# Designing a minibinder against ribonuclease P protein component

Target, ribonuclease P protein component: MVRFTALNKKNDFFRLKKETNCFTEKGLRVYIEKNQEKVSRLGISISSKQTTAVERNKFKRRIKEAVRGLEDKESFDIYIIGSKKNLNLKILEIQKIISSHPKLIKK

Starting binder: PSKEERLEALKRELLETAKRLAKNEKVAEELFKKLDYFIEKIKKAPEKDVERLLEEADDEARRILEKYGVKLTAEQLDELMDAQQEAVEEARA

Predicted structure:
């Protein structure tokens, strides 16, 4: 089970949002970098274009549950960018996308 | 059917979903009571407050499930989230 706290520092976002950290699948953009903390950190940004607060909340909940379901001993910074295109993704679909990130496939 | 009748039907569906998933009628009723409280609160809320209220509802639902040791699979969580979503969307319509 992955435990996480909020990733909300502006400088952390800029460092994490590099092409080398990015994996995109089904339009969901996933940035992952190993961190030196004892806990993973998660940031989520969902475009407000053509989405409602209710839709964004449900999708954020699914992302959080998908991350909690990951199994890994290391700590990561994770930033996920989504849009209306992604709203129908289910928890296990999101988890599969995140788990396919090259930074998590190792070993 | 009227908006009120549609909302009430969606709330019944939410309660029935909670009963089936929790497999404990008391837990399901406690969960539903809390979700219903938030559906009514969100129904009347300004748009700027809706996301915060949804997050509070999510936190309370998790707390109740954890309190009683109810563990839902990812598919079951998706099902509960979908049922809640339909009721909230109707309440805000």
């Amino acid at each position: 089970m992955v435990r996480f706290t909020a990733l909300n520092k502006k400088n952390d976002f800029f460092r994490l949002k590099k092409e080398t950290n990015c994996f995109t699948e089904k339009g969901l953009r996933v940035y992952i970098e190993k961190n030196q903390e004892k806990v993973s950190r998660l940031g989520i940004s969902i475009s407000s274009k053509q989405t409602t607060a209710v839709e964004r909340n449900k999708f954020k909940r699914r992302i959080k549950e998908a991350v909690r379901g990951l199994e890994d001993k290391e700590s990561f910074d994770i930033y996920i960018i989504g849009s209306k295109k992604n709203l129908n993704l289910k928890i296990l679909e999101i988890q599969k996308i995140i788990s396919s990130h090259p930074k998590l496939i190792k070993k | 059917p009227s908006k009120e009748e549609r909302l009430e039907a969606l709330k019944r569906e939410l309660l029935e979903t909670a009963k089936r998933l929790a497999k404990n009628e008391k837990v399901a009723e406690e969960l539903f009571k809390k979700l219903d409280y938030f559906i009514e609160k969100i129904k009347k809320a300004p748009e700027k407050d809706v996301e915060r209220l949804l997050e509070e509802a999510d936190d309370e639902a998790r707390r109740i499930l954890e309190k009683y040791g109810v563990k839902l699979t990812a598919e079951q969580l998706d099902e509960l989230m979908d049922a809640q979503q339909e009721a909230v969307e109707e309440a805000r319509a």

Every structure and binding outcome here is a computer prediction, not a laboratory measurement.

## Along binder helices 3 and 4

Q: What does Q84F do to helix 4, where Q84 hydrogen-bonds to target R61?

A: Predicted binding is essentially unchanged. F84 finds no lasting partner, suggesting the hydrogen bond is dispensable. The starting binder remains the parent, the design to beat, until a variant improves on it.

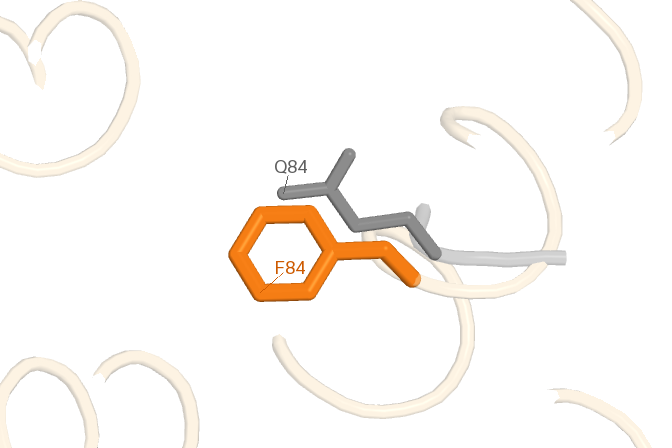
Q84F, with the old side chain gray and the new one orange; target residues, blue in close-ups, are too distant to appear here. Only one of the repeated predictions is pictured each time, with dashes for its possible hydrogen bonds; some don't hold up in repeat predictions, and the text doesn't count them.

Q: Binder L54 rests against target V54 and N57, while D78 pairs with target R62, touches K90 and I91, and hydrogen-bonds to I91's backbone. How does L54F with D78A fare?

A: The pair is predicted to be damaging. The binder shifts, and both new residues merely graze the target. Added bulk or lost polar bonds could be responsible.

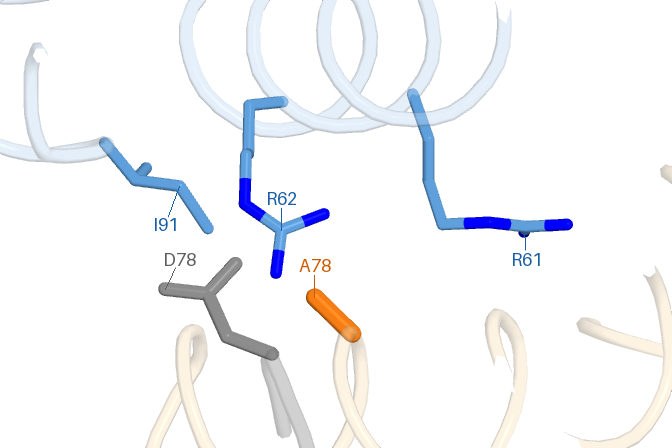
D78A with target R61, R62 and I91.

Q: What about D58L with Q85H, where D58 forms a salt bridge with target R61 and Q85 lies against target V54 and K58?

A: Predicted binding is sharply reduced. The binder cannot be placed reliably, so there are no new contacts to interpret. Losing an acid beside arginine is one possible cause.

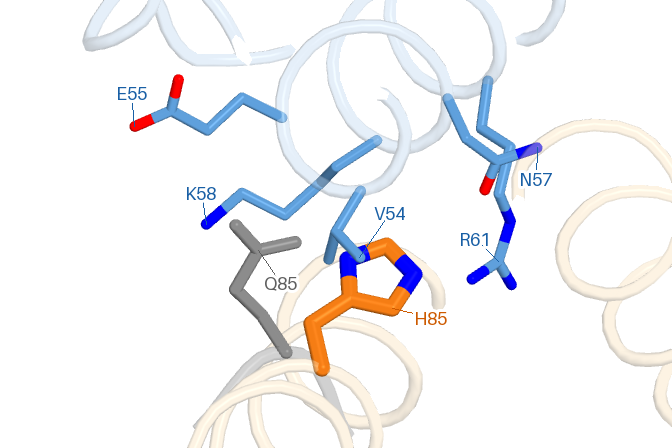
Q85H overlaid on the parent's pose, with target V54, E55, N57, K58 and R61.

Q: Binder R62 pairs with target E65 but sits near positive R68, and binder E89 sits near the target's negative E55. What follows from R62G with E89Q?

A: These changes are predicted to be tolerated. The binder repositions, with G62 out of steady contact and Q89 brushing target V54. Reduced repulsion may offset the lost salt bridge.

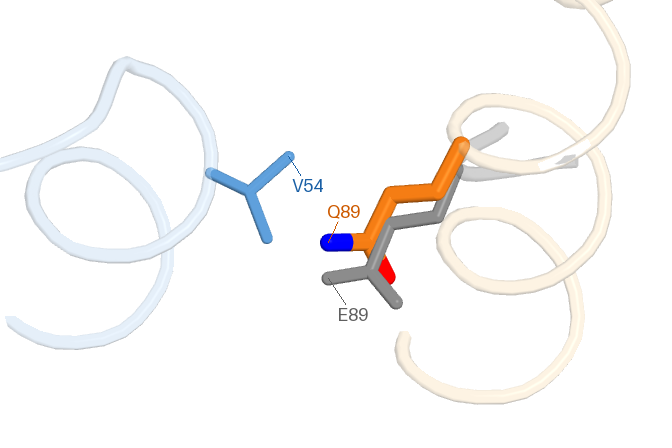
E89Q beside target V54.

Q: A28G alters a helix 2 residue with no steady target contact, and D58V replaces the acid facing target R61. What is their effect?

A: Predicted binding is reduced. V58 still touches target R61 but cannot match its charge, and a new bridge from binder D78 apparently fails to compensate. Glycine and valine may also weaken their helices.

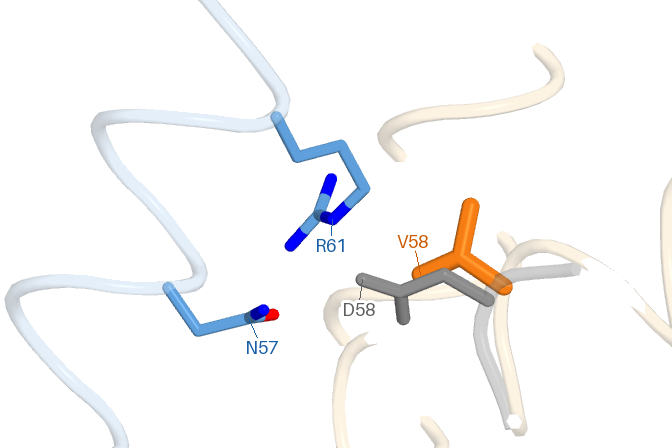
D58V with target N57 and R61.

Q: How does L54H combine with M81D, given that L54 meets target V54 and N57, and M81 nestles among target K58, R61 and I91?

A: The combination is predicted to be severely damaging, and no dependable docking emerges. Both changes put polar groups where nonpolar side chains sat, which probably disrupts packing.

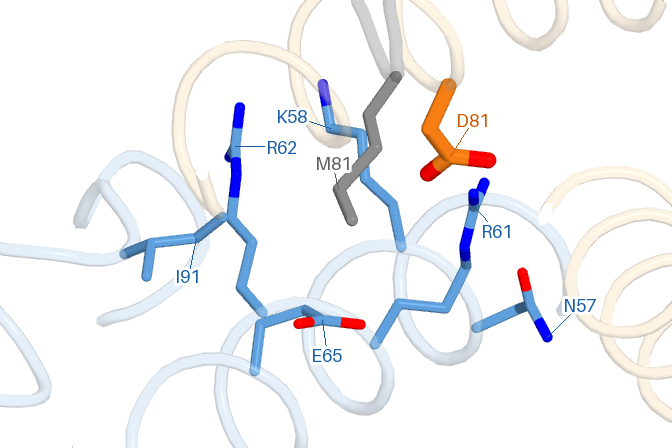
M81D overlaid on the parent's pose, with target residues including K58, R61 and I91.

## The start of helix 4

Q: Binder E75 only skims target L92. Does E75Q matter?

A: It leaves predicted binding about the same. Q75 has no steady target contact, so charge at this peripheral position seems unimportant.

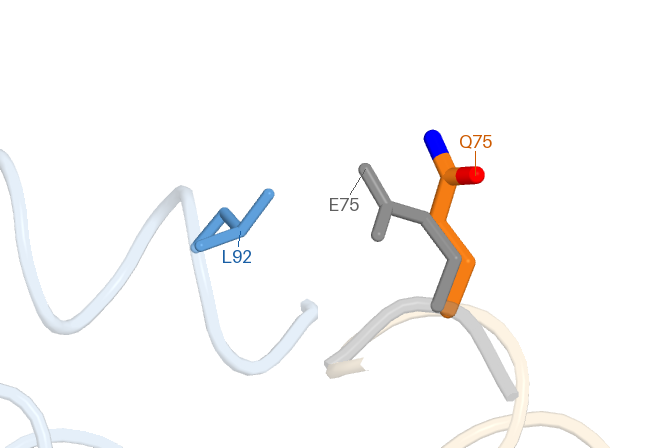
E75Q near target L92.

Q: What happens with N24S, at a loop position outside the interface, and L77F, where leucine touches target E65 and I91?

A: Predicted binding is improved, and both changes enter the parent. F77 lies against target R61, and the binder shifts so that its E51 pairs with target R56 and its L54 reaches target A53. An aromatic ring plausibly suits arginine's flat charged group, though neither change is tested alone.

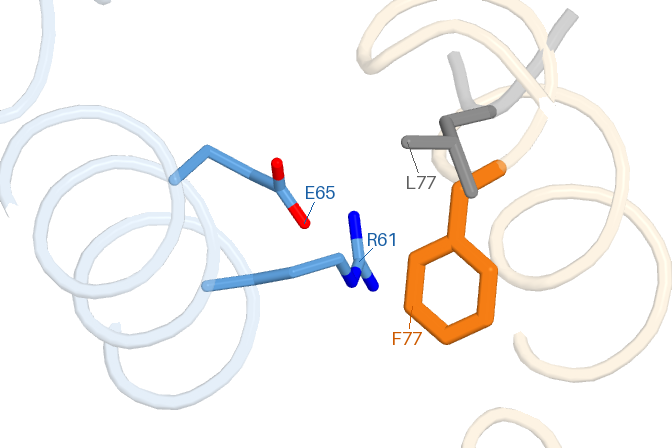
L77F with target R61 and E65.

## The charged face of helix 3

Q: Binder E51 now bridges to target R56 and K60, while binder R62 pairs with target E65 and touches R68. How does E51T with R62N perform?

A: Predicted binding is greatly reduced. Neither replacement holds a target contact, the binder moves, and its E55 loses a bridge to target K64. Since removing binder R62 was tolerated earlier, losing E51 is the likelier cause.

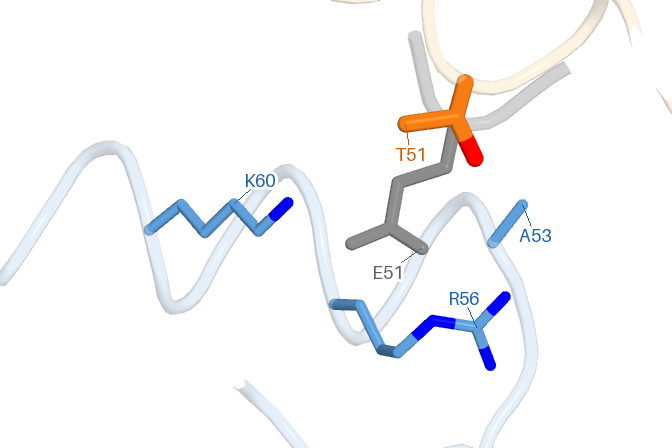
E51T with target A53, R56 and K60.

Q: Binder D58 bonds with target N57 and R61, and F77 leans on that same arginine. What comes of D58P with F77Y?

A: This variant is predicted to be highly damaging. P58 touches target R61 without a salt bridge, and Y77 meets target E65 instead of R61. Proline may distort helix 3 as well as removing the charge, but tyrosine's share is unknown.

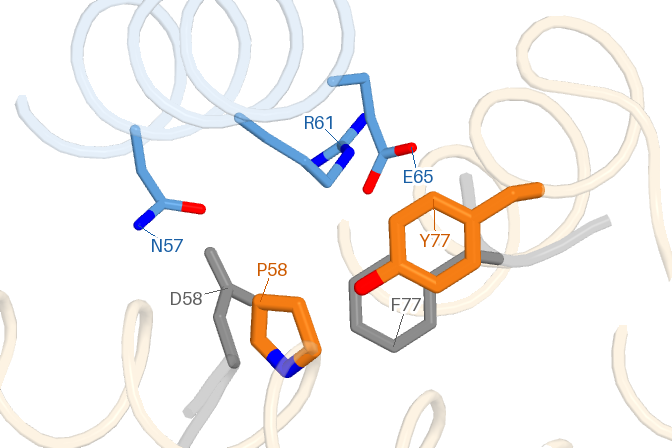
F77Y and D58P with target N57, R61 and E65.

Q: Binder E55 pairs with target K60 and K64, while Q85 touches target V54 and K58 and hydrogen-bonds to N57 and R61. What do E55Q and Q85R do?

A: They reduce predicted binding steeply, leaving no trustworthy bound arrangement. Removing an acid and adding a base probably works against this positively charged surface.

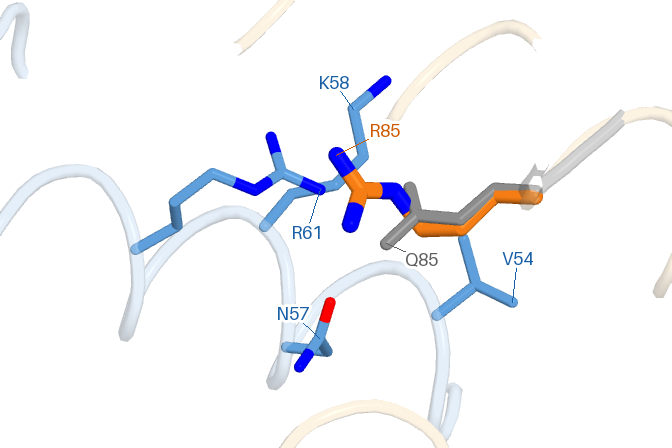
Q85R overlaid on the parent's pose, with target V54, N57, K58 and R61.

## Helix 4 and the tail

Q: The binder's last residue, A93, makes no steady target contact. What does A93Q bring?

A: The change is predicted to be tolerated, and the parent stays. Q93 also finds no partner, as expected for a tail outside the interface.

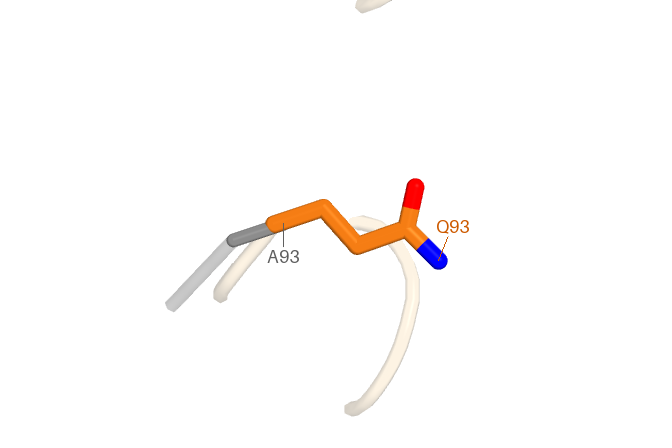
A93Q, with no target residue near enough to draw.

Q: What about Q85D alone, replacing the glutamine that contacts target V54, N57, K58 and R61?

A: It is predicted to be advantageous and is carried forward. D85 stays against target V54 and forms a salt bridge with R61, while binder D78 regains its bridge to target R62. Charge complementarity is the likely reason, consistent with the poorer predictions for variants carrying histidine or arginine here.

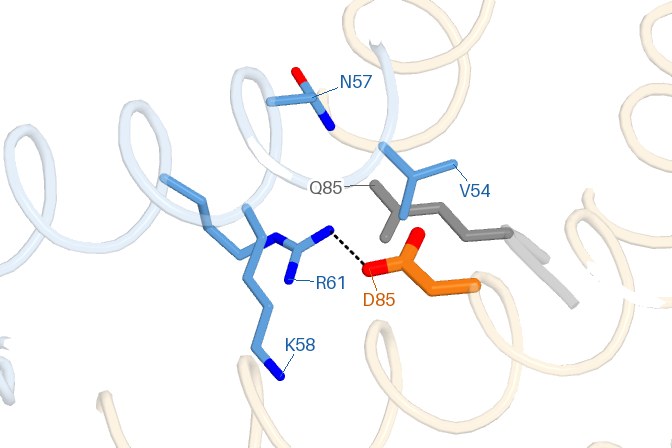
Q85D with target V54, N57, K58 and R61.

Q: Binder K3, in helix 1, has no steady target partner, and A74 currently touches target E65 and I91. How does K3A with A74Y turn out?

A: With predicted binding improved, this variant becomes the parent. Y74 keeps both contacts and also reaches target R61. The larger ring probably fills out the interface, although removing the positive K3 could contribute.

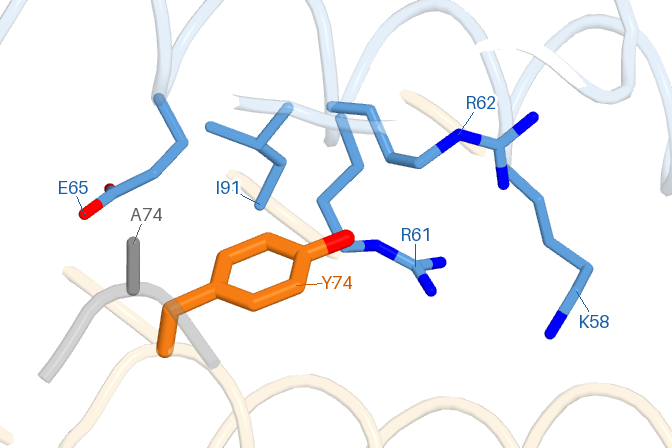
A74Y with target K58, R61, R62, E65 and I91.

## The middle of helix 3

Q: T17V alters helix 1 outside the interface, and D58Y replaces the aspartate bonded to target N57 and R61. What results?

A: Together they are predicted to be damaging. Y58 lies against target R61, K64 and E65 and hydrogen-bonds to E65, but binder Y74 loses touch with R61. The new packing apparently cannot replace the salt bridge.

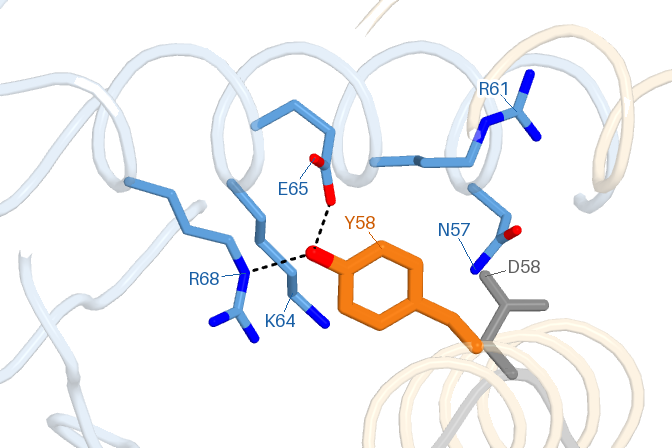
D58Y with target N57, R61, K64, E65 and R68.

Q: What if D58Y, again replacing the partner of target N57 and R61, comes with E25P, at a helix 2 position lacking steady target contact?

A: Predicted binding is again reduced. Y58 touches target R61 and K64 and hydrogen-bonds to E65, while binder Y74 again loses R61. Similar results with different companions point to D58Y as the likely cause.

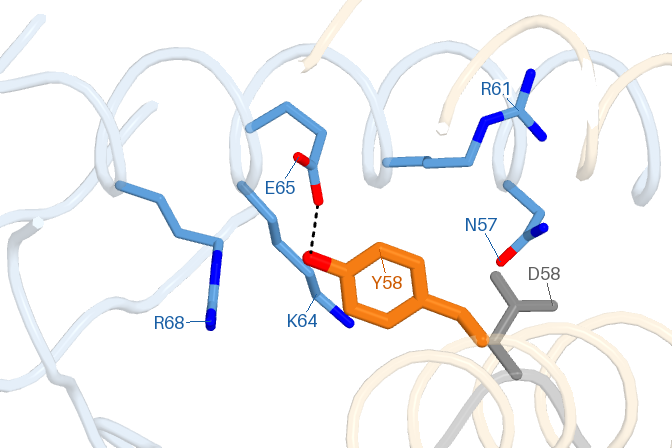
D58Y in the E25P variant, with target N57, R61, K64, E65 and R68.

## The whole interface

The best design carries K3A, N24S, A74Y, L77F and Q85D. Its predicted binding is greatly improved over the start, and its interface is modelled with confidence.

Final binder: PSAEERLEALKRELLETAKRLAKSEKVAEELFKKLDYFIEKIKKAPEKDVERLLEEADDEARRILEKYGVKLTYEQFDELMDAQDEAVEEARA

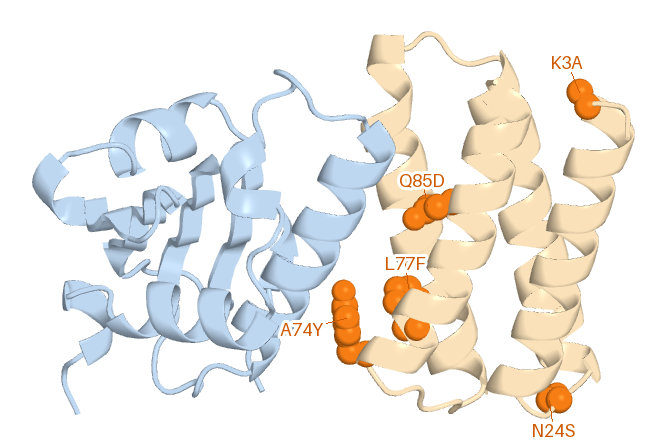
The final complex, with the target pale blue, the binder pale orange and side chains that differ from the start as orange spheres.

The predictions favor a binder that presents acids to the target's basic helical surface. On binder helix 3, E51 pairs with target R56 and K60, and E55 with target K60 and K64. On helix 4, D82 pairs with target K58.

Target R61 is the hub. Binder D58, D78 and D85 match its charge, while aromatic Y74 and F77 and nonpolar M81 pack around it. Nearby, binder V50 and L54 give nonpolar cover to target A53, with L54 also reaching target V54 and N57. Among the retained changes, only Q85D has a predicted benefit shown in isolation.

Binder positions 62, 75, 84, 89 and 93 appear more forgiving. Although the evidence comes from paired changes, the predictions argue against removing the acids at 51, 55, 58 or 78, putting a base at 85, replacing L54 with a ring, charging position 81, or placing proline within helix 3.